# Fitting a minibinder to the charged helices of tubulin-specific chaperone A

A surface rich in charged side chains poses a chemical problem. Water already solvates those charges well, so a binder must compensate for each one it buries, while making use of whatever nonpolar surface lies between them. The site on tubulin-specific chaperone A from Bacillariophyta is such a surface: a helical stretch that runs from mainly basic to more acidic, bordered by loops from both ends of the chain.

Target sequence: MPRQATKADPQKQLMIKVKACQRLIKEAAYYEKETKENEERLQKMKDEQKDPYDIKKFEEVLGESQMMIPESIGRRDKALDDLRDFVSVLEKDEAENNDLMTCEWMVEAKKLAPSEKKTADEGEDVAITAVDGLAEGEAF

Starting sequence of the 93-residue minibinder: SIEEKFERMSLEELLMWLYQNSLDVFDVLMAILDDVDNGVFDEEKHKESFREAMQGVSEDVKIAVRIAYRRIMKIHEGVLRRLEREKKKKKKQ

Modelled complex:
Amino acid sequence: MPRQATKADPQKQLMIKVKACQRLIKEAAYYEKETKENEERLQKMKDEQKDPYDIKKFEEVLGESQMMIPESIGRRDKALDDLRDFVSVLEKDEAENNDLMTCEWMVEAKKLAPSEKKTADEGEDVAITAVDGLAEGEAF
Amino acid sequence: SIEEKFERMSLEELLMWLYQNSLDVFDVLMAILDDVDNGVFDEEKHKESFREAMQGVSEDVKIAVRIAYRRIMKIHEGVLRRLEREKKKKKKQ
């Protein structure tokens, strides 16, 4: 017996977007870490003069992990921009969204995607993570 | 077609569509996704509730679920791969 929601629920939508960002942040961080570890292992194989065939095969492994970095960062940044934009919309109508402003998902959203109000050099971390085009949100 | 529309939607958009069109299905998929994200997904845990939630749903919901579940399973595969690599690193020590 199917049940249906009566209207869009901004708290539910916020929760979904926050969870997507958390997932994509972890994924991007993992690929960067994996690639760094693969680079170190490859260098160790070369220093130990391992079989050239094994070195070549591992270079392919490294190349695959390297390719994942820009893709995962792109998906992460798109999701973060989408979250930031959604929070901005909710903040413009704060009186109607008052309960939402204090919920756990709003607290987490502001940690993950702080406002990009900075124009000074101290905003470089925020500016680095700022991207457009996250309205669609799906990269998978 | 409706399938082509859903294929262009993100997992997040599909989940919101399902929220608006079948709350029971949405609840089950979110529970599955939470377990997947935390690395504790167990298909048998959700089998009964998933079957119950899918009773009587529209063809559009069936299509949306198939696409959404496929994407959740790709996330699951990625999580499993990362967990296995971390397990191997610990055994090396």
């Amino acid at each position: 017996m199917p049940r249906q929601a009566t209207k869009a629920d901004p708290q539910k939508q916020l929760m979904i977007k926050v969870k997507a960002c958390q997932r994509l942040i972890k994924e991007a961080a993992y690929y960067e870490k994996e690639t760094k570890e693969n680079e170190e292992r490859l260098q160790k194989m070369k220093d130990e003069q391992k079989d050239p065939y094994d070195i070549k095969k591992f270079e392919e492994v490294l190349g695959e992990s390297q390719m994942m970095i820009p893709e995962s960062i792109g998906r992460r940044d798109k999701a973060l921009d989408d979250l930031r934009d959604f929070v901005s919309v909710l903040e413009k109508d704060e009186a109607e969204n008052n309960d939402l402003m204090t919920c756990e998902w709003m607290v987490e959203a502001k940690k993950l995607a702080p406002s990009e109000k900075k124009t000074a050099d101290e905003g470089e971390d925020v500016a680095i993570t700022a991207v457009d085009g996250l309205a669609e949100g799906e990269a998978f | 077609s409706i399938e082509e529309k859903f294929e262009r939607m993100s997992l997040e958009e599909l989940l919101m569509w399902l929220y608006q069109n079948s709350l029971d299905v949405f609840d089950v998929l979110m529970a599955i996704l939470d377990d997947v994200d935390n690395g504790v997904f167990d298909e048998e845990k959700h089998k009964e509730s998933f079957r119950e939630a899918m009773q009587g749903v529209s063809e559009d919901v069936k299509i949306a679920v198939r696409i959404a579940y496929r994407r959740i399973m790709k996330i699951h595969e990625g999580v499993l791969r990362r967990l296995e690599r971390e397990k191997k690193k610990k055994k090396k020590q």

All structures and binding effects described here are computational predictions, not measurements. Each step makes one or more swaps in the baseline, the best design up to that point.

At the start, the binder's second and third helices face the target's early residues, from Arg3 to Arg23. Its fifth helix reaches from target Arg23 toward Tyr30, Glu34 and Glu37.

## Step 1: L33A

Versus the baseline, the L33A variant is predicted to be a far weaker binder. Leu33, in the binder's third helix, packs against target Arg23, whereas alanine makes no lasting contact. The binder shifts, and its Glu12 loses contact with target Ile16. An arginine has a hydrocarbon stem beneath its charged tip, and leucine plausibly steadies the complex by covering it. The baseline keeps Leu33.

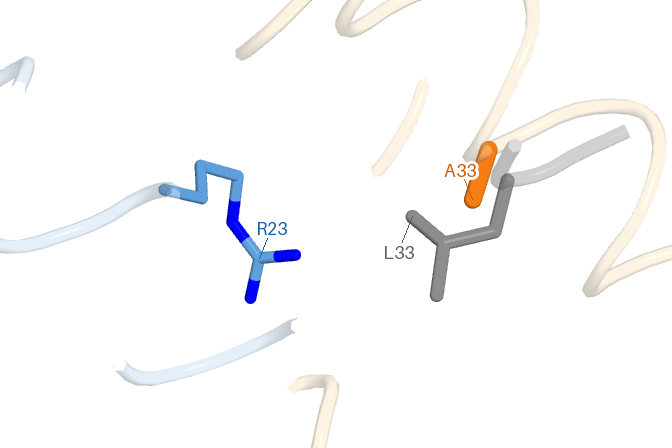
L33A beside target Arg23, with the old side chain in gray, the new one in orange and the target in blue. Throughout, dashed lines are the polar contacts of just the one model drawn; some don't hold up in repeat predictions, and the text doesn't count them.

## Step 2: M16V

M16V is expected to leave binding about as it is. In the binder's second helix, valine rests against target Gln13 just as methionine does, so this contact seems not to need a long side chain. Binder Gln20 also gains contact with target Ala8, and binder Arg82 pairs with target Glu27, without a net benefit. Met16 stays.

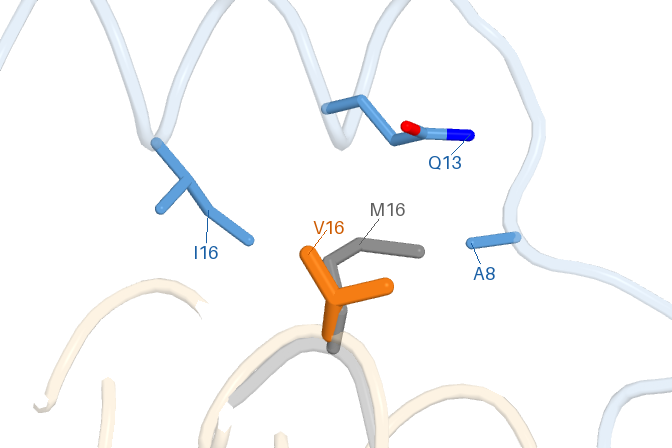
M16V with target Ala8, Gln13 and Ile16.

## Step 3: K62A+R85K+E86M

Against the baseline, K62A+R85K+E86M is predicted to give a better binder. All three positions lie in the binder's fifth helix, although position 62 has no steady target contact with either residue. Lys85 preserves the salt bridge to target Glu34 but gives up arginine's packing there and its hydrogen bond to target Asn38.

Position 86 trades a salt bridge with target Lys33 for packing on target Tyr30. A flexible, nonpolar methionine against an aromatic ring may be worth more than an exposed ion pair, but the swaps are not tested separately. All three enter the baseline.

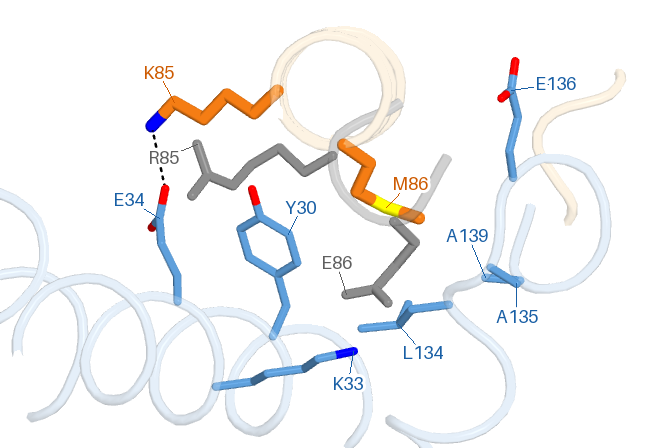
E86M and R85K with nearby target residues, including Tyr30, Lys33 and Glu34.

## Step 4: L15V+L83Q+Q93H

The L15V+L83Q+Q93H variant is predicted to bind more loosely than the baseline. In the binder's second helix, Val15 packs on target Ile16, which leucine only grazes. In the fifth, polar Gln83 loses leucine's contact with target Phe140. The binder's last residue, 93, stays clear of the target.

The binder also moves: its Glu12 leaves target Ala20 and Arg23 for Lys17, landing near the like charge of target Asp82. Either this displacement or the lost aromatic contact could account for the decline. None of the swaps is kept.

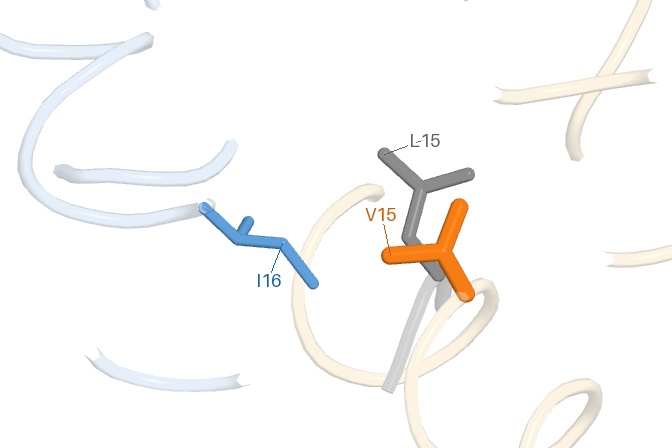
L15V next to target Ile16.

## Step 5: V79I

Following V79I, the binder is expected to hold the target more strongly. Val79, in the binder's fifth helix, makes no steady contact, but isoleucine is one carbon longer and reaches target Phe140. This added nonpolar packing apparently outweighs the costs elsewhere: binder Leu23 and Asp24 lose their contacts with target Arg3, and binder Lys92 approaches the like charge of target Arg41. Ile79 joins the baseline.

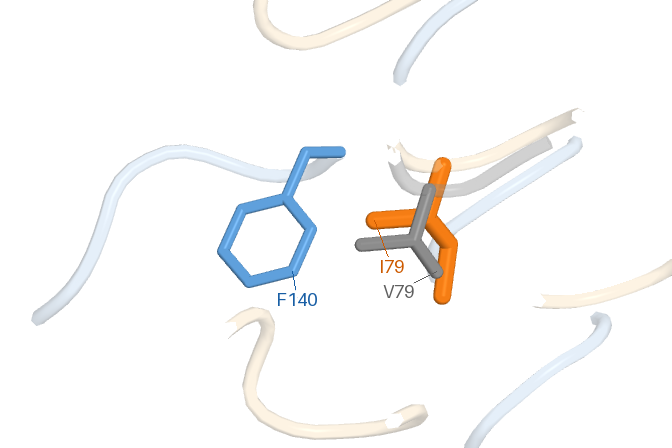
V79I next to target Phe140.

## Step 6: Y19M+D42K+E59D

Y19M+D42K+E59D is predicted to weaken binding. Binder positions 42, in a loop, and 59, in the fifth helix, have no steady target contact before or after. Tyr19, in the second helix, packs on target Asp9 and Lys12 and hydrogen-bonds to Asp9. Methionine packs on target Ala8 and Lys12 but has no hydroxyl to offer. That makes Y19M the likeliest cause, although this step alone cannot prove it. The baseline is unchanged.

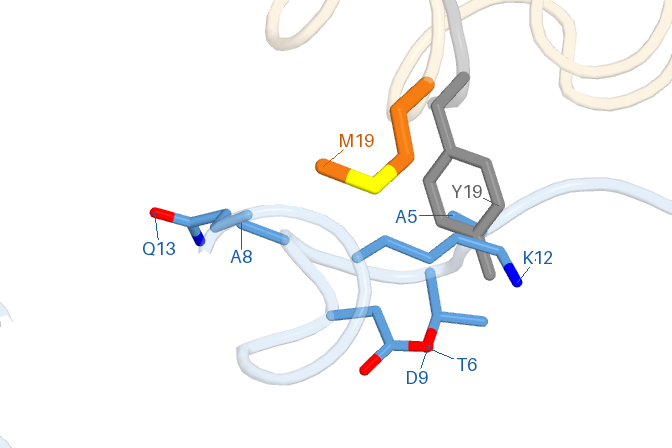
Y19M among target residues including Ala8, Asp9 and Lys12.

## Step 7: E12S+D34L+L83M

Versus the baseline, the E12S+D34L+L83M variant is a far poorer predicted binder. It yields no reliable docking arrangement, so only the old contacts can be read. Binder Glu12 packs on target Ile16 and Ala20 and pairs with Arg23, binder Asp34 pairs with target Lys19, and binder Leu83 packs on target Phe140. Removing two acids that face a basic patch is a plausible cause, but no single swap can be blamed. All three are dropped.

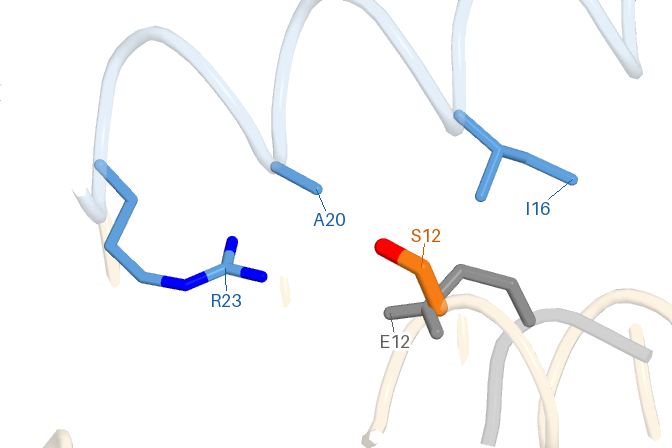
E12S with target Ile16, Ala20 and Arg23.

## Step 8: Y19M

Y19M alone is expected to weaken binding. Binder Met19 packs on target Ala5 and Lys12 and forms a backbone-to-backbone hydrogen bond with Ala5, but the contacts with target Asp9 disappear. Farther away, binder Arg82 loses its salt bridge to target Glu27. This swap is therefore sufficient for a decline like that in step 6, and it suggests that tyrosine's combination of ring and hydroxyl suits the spot. Tyr19 stays.

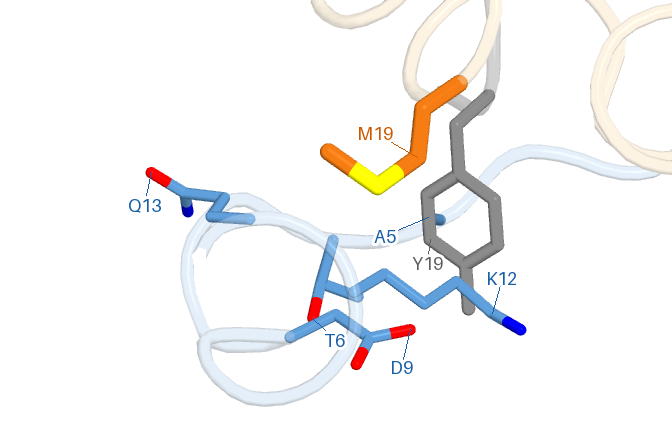
Y19M among target residues including Ala5, Asp9 and Lys12.

## Step 9: F50L+R66S+H76N

Against the baseline, F50L+R66S+H76N leaves predicted binding essentially unchanged. Position 50 lies in the binder's fourth helix, and 66 and 76 in its fifth. None holds a steady target contact with either side chain, which fits the neutral result despite the changes in size and charge. The swaps are not carried forward.

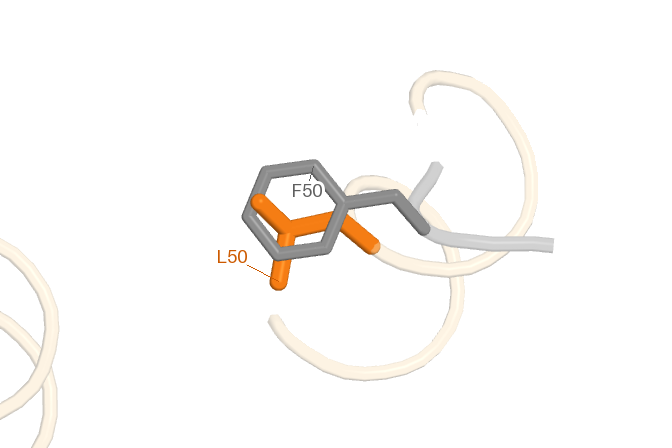
F50L, with no target residue near enough to draw.

## Step 10: Q20S+N38W+R82Y

The Q20S+N38W+R82Y variant is predicted to bind far more loosely than the baseline. No dependable placement emerges for it. In the baseline, binder Gln20 only brushes target Arg3 and Ala5, and binder Asn38 only brushes target Phe140.

Binder Arg82, by contrast, packs on target Glu27, Tyr30, Tyr31 and Phe140, with a salt bridge to Glu27 and a hydrogen bond to Tyr31. Tyrosine cannot supply its positive charge, though the bulk of the new tryptophan might also interfere. The baseline stands.

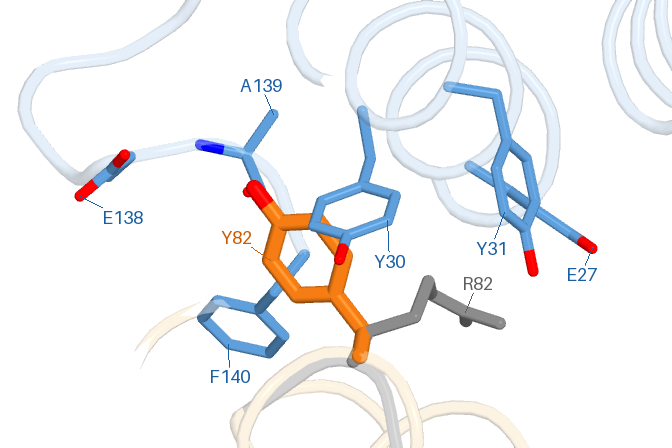
R82Y, overlaid on the earlier design's pose, with target residues including Glu27, Tyr30, Tyr31 and Phe140.

## Step 11: Q55K

Following Q55K, the binder is expected to bind about as strongly as before. Position 55 sits in a binder loop, where neither glutamine nor lysine engages the target, so the new charge has no partner. Binder Tyr19 and Leu23 pick up contacts with target Ala5 and Arg3, respectively, to no evident advantage. Gln55 stays.

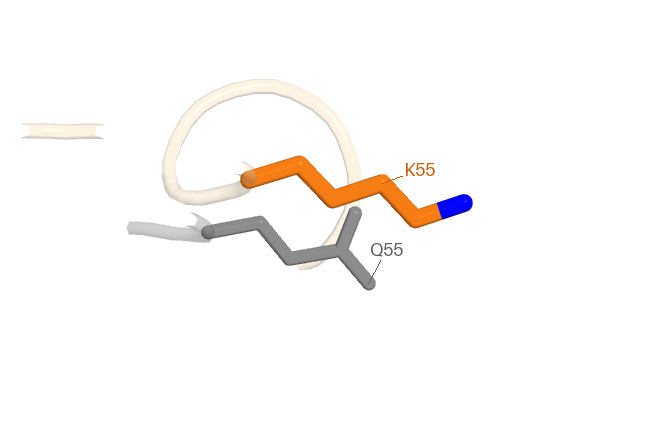
Q55K, with no target residue within drawing range.

## Step 12: F26L

F26L is predicted to weaken binding greatly. Phe26, in the binder's third helix, spans target Lys12 and Ile16, while the smaller leucine reaches only Ile16. The binder shifts, losing the hydrogen bond from its Tyr19 to target Asp9 and the packing of its Glu12 on target Ile16. Nonpolar character alone seems insufficient here: the broad ring probably helps set the position of neighboring contacts. Phe26 is retained.

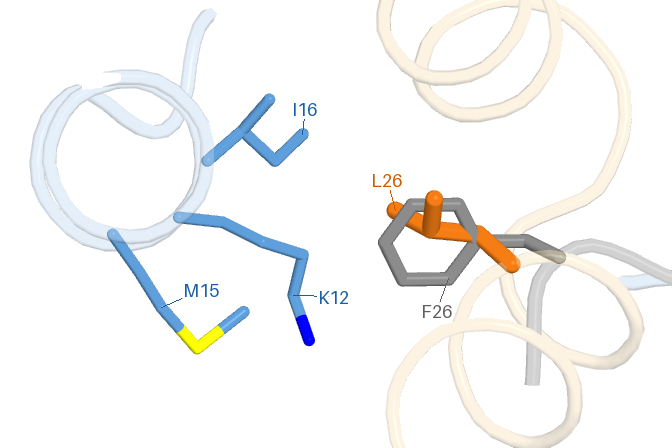
F26L with target Lys12, Met15 and Ile16.

## Step 13: E12W+Y19T+D24Y

Versus the baseline, the E12W+Y19T+D24Y variant is modelled as a much weaker binder. Binder Trp12 packs on target Ile16, Lys19, Ala20 and Arg23 but cannot form glutamate's salt bridge. Binder Thr19 loses the hydrogen bond to target Asp9 and only skims the surface. Binder Tyr24 gains packing on target Arg3.

The binder is displaced, and its Ile79 leaves target Phe140. The added aromatic surface apparently cannot make up for the lost polar pairings and altered fit. The swaps are discarded.

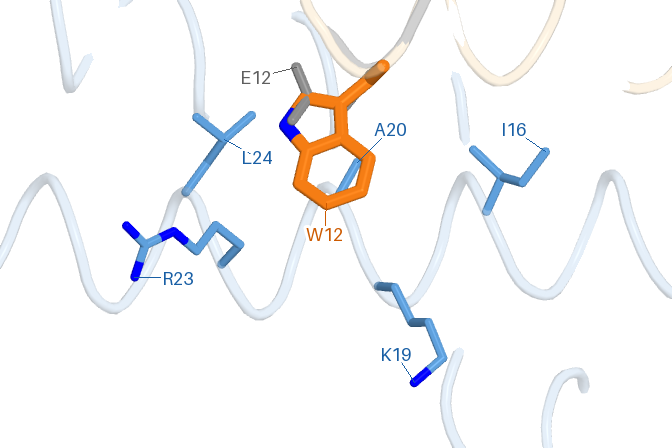
E12W, with the old binder overlaid on the new pose, near target Ile16, Lys19, Ala20 and Arg23.

## Step 14: Q20E+L33E+R82F

Q20E+L33E+R82F is expected to weaken binding severely. The complex has no trustworthy pose from which to read new contacts. Phenylalanine at binder position 82 lacks the charge and hydrogen-bond donors that arginine offers target Glu27 and Tyr31. Meanwhile, glutamate replaces binder Leu33, which now only lightly touches target Arg23.

Steps 10 and 14 both point toward Arg82, but both also change binder Gln20, and step 1 shows that position 33 is sensitive on its own. The baseline is kept.

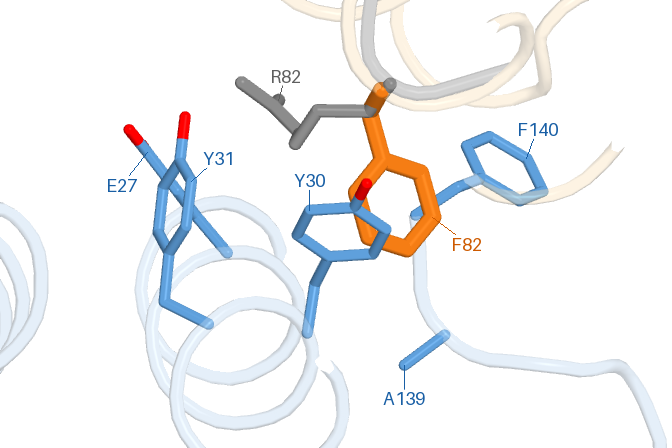
R82F, overlaid on the earlier design's pose, with target residues including Glu27, Tyr30, Tyr31 and Phe140.

## Step 15: D37E

Against the baseline, D37E is predicted to give a far poorer binder. Both acids, in the binder's third helix, pack on target Arg23 and form a salt bridge with it, so the local contacts do not explain the loss. However, the binder shifts, and its Arg82 and Leu83 lose packing on target Glu27 and Phe140, respectively. Accommodating glutamate's extra methylene may push the rest of the interface out of register. Asp37 stays.

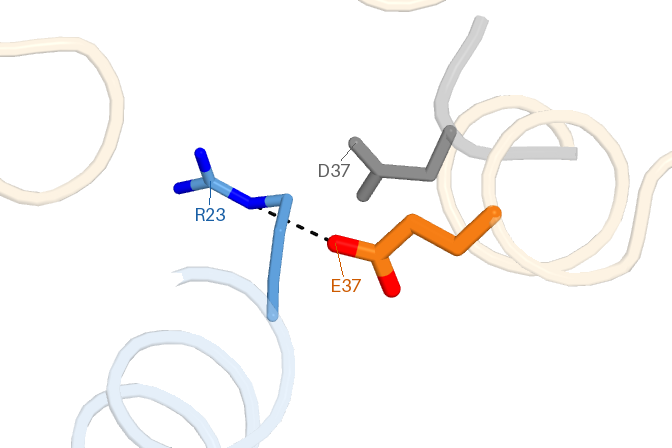
D37E beside target Arg23.

## Step 16: N21H

The N21H variant is predicted to bind on a par with the baseline. At the end of the binder's second helix, asparagine grazes target Arg3, and histidine grazes Arg3 and Gln4. Such glancing contacts with a terminal loop probably contribute little. Binder Leu15 and Met16 gain packing on target Ile16 without changing the outcome. Asn21 stays.

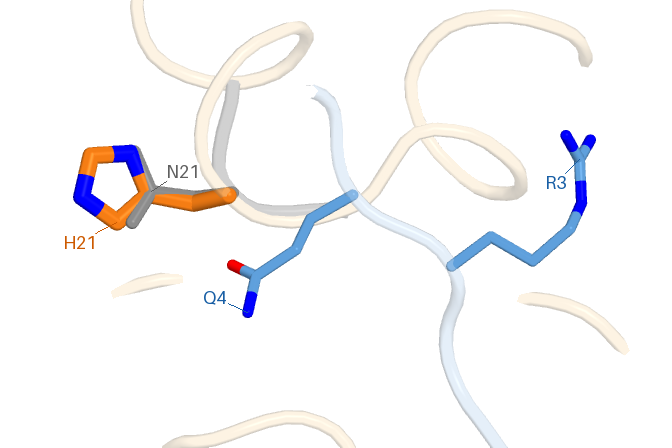
N21H near target Arg3 and Gln4.

## Step 17: L23K

Following L23K, binding is expected to remain about as strong as before. Position 23, in the binder's third helix, has no steady target contact as either leucine or lysine, which probably explains why it tolerates a charge. Binder Leu33 regains its packing on target Arg23, with no clear benefit. The swap is not kept.

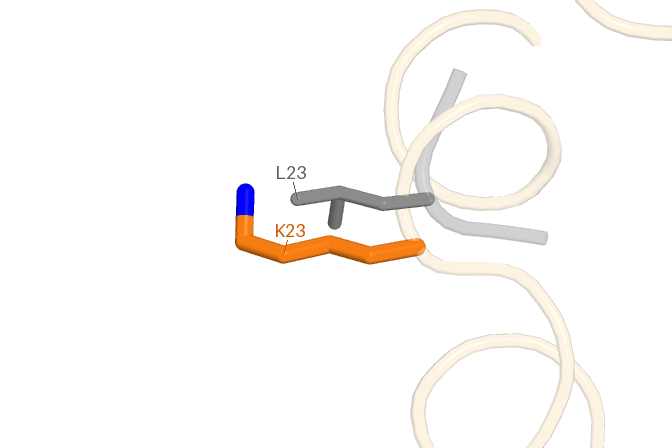
L23K, with no target residue close enough to show.

## The resulting design

The best design is the baseline reached in step 5, carrying K62A+V79I+R85K+E86M. It is predicted to bind far better than the starting design, and its interface is modelled with confidence.

Final sequence: SIEEKFERMSLEELLMWLYQNSLDVFDVLMAILDDVDNGVFDEEKHKESFREAMQGVSEDVAIAVRIAYRRIMKIHEGILRRLEKMKKKKKKQ

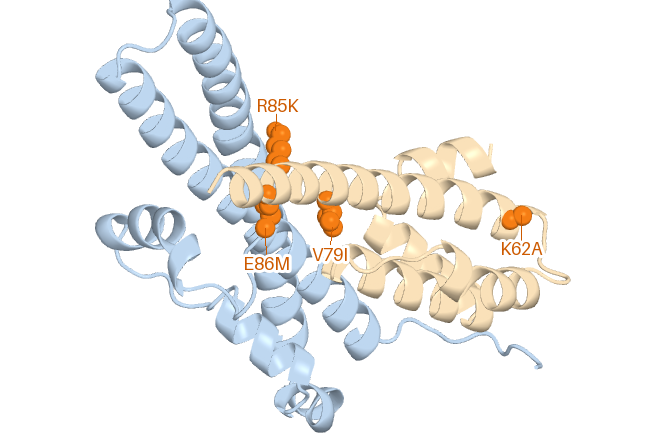
The final complex, with the target in pale blue, the binder in pale orange and the side chains that differ from the start as orange spheres.

## What this target wants from a binder

At the basic end of the site, the predictions favor well-placed acids. Binder Glu12 and Asp37 pair with target Arg23, and binder Asp34 pairs with target Lys19. Length matters at position 37, where aspartate is strongly preferred to glutamate; the evidence for 12 and 34 comes only from combined swaps. Nearby, the predictions favor leucine at binder position 33, phenylalanine at 26 across target Lys12 and Ile16, and tyrosine at 19 for its hydrogen bond to target Asp9.

At the other end, they favor nonpolar packing on the target's aromatic rings. Binder Ile79, Leu83 and Met86 gather around target Phe140, with Met86 also covering target Tyr30, though only Ile79 is tested alone. Binder Arg82 appears to link this cluster to target Glu27 and Tyr31, while binder Lys85 and Lys89 meet target Glu34 and Glu37.

The changes to avoid, on these predictions, are shrinking binder residues 26 or 33, lengthening 37 and replacing Tyr19. Stripping the charges from 12, 34 or 82, or making 83 polar, also looks risky. The swaps tried singly at binder positions 16, 21, 23 and 55 are tolerated but bring no predicted gain.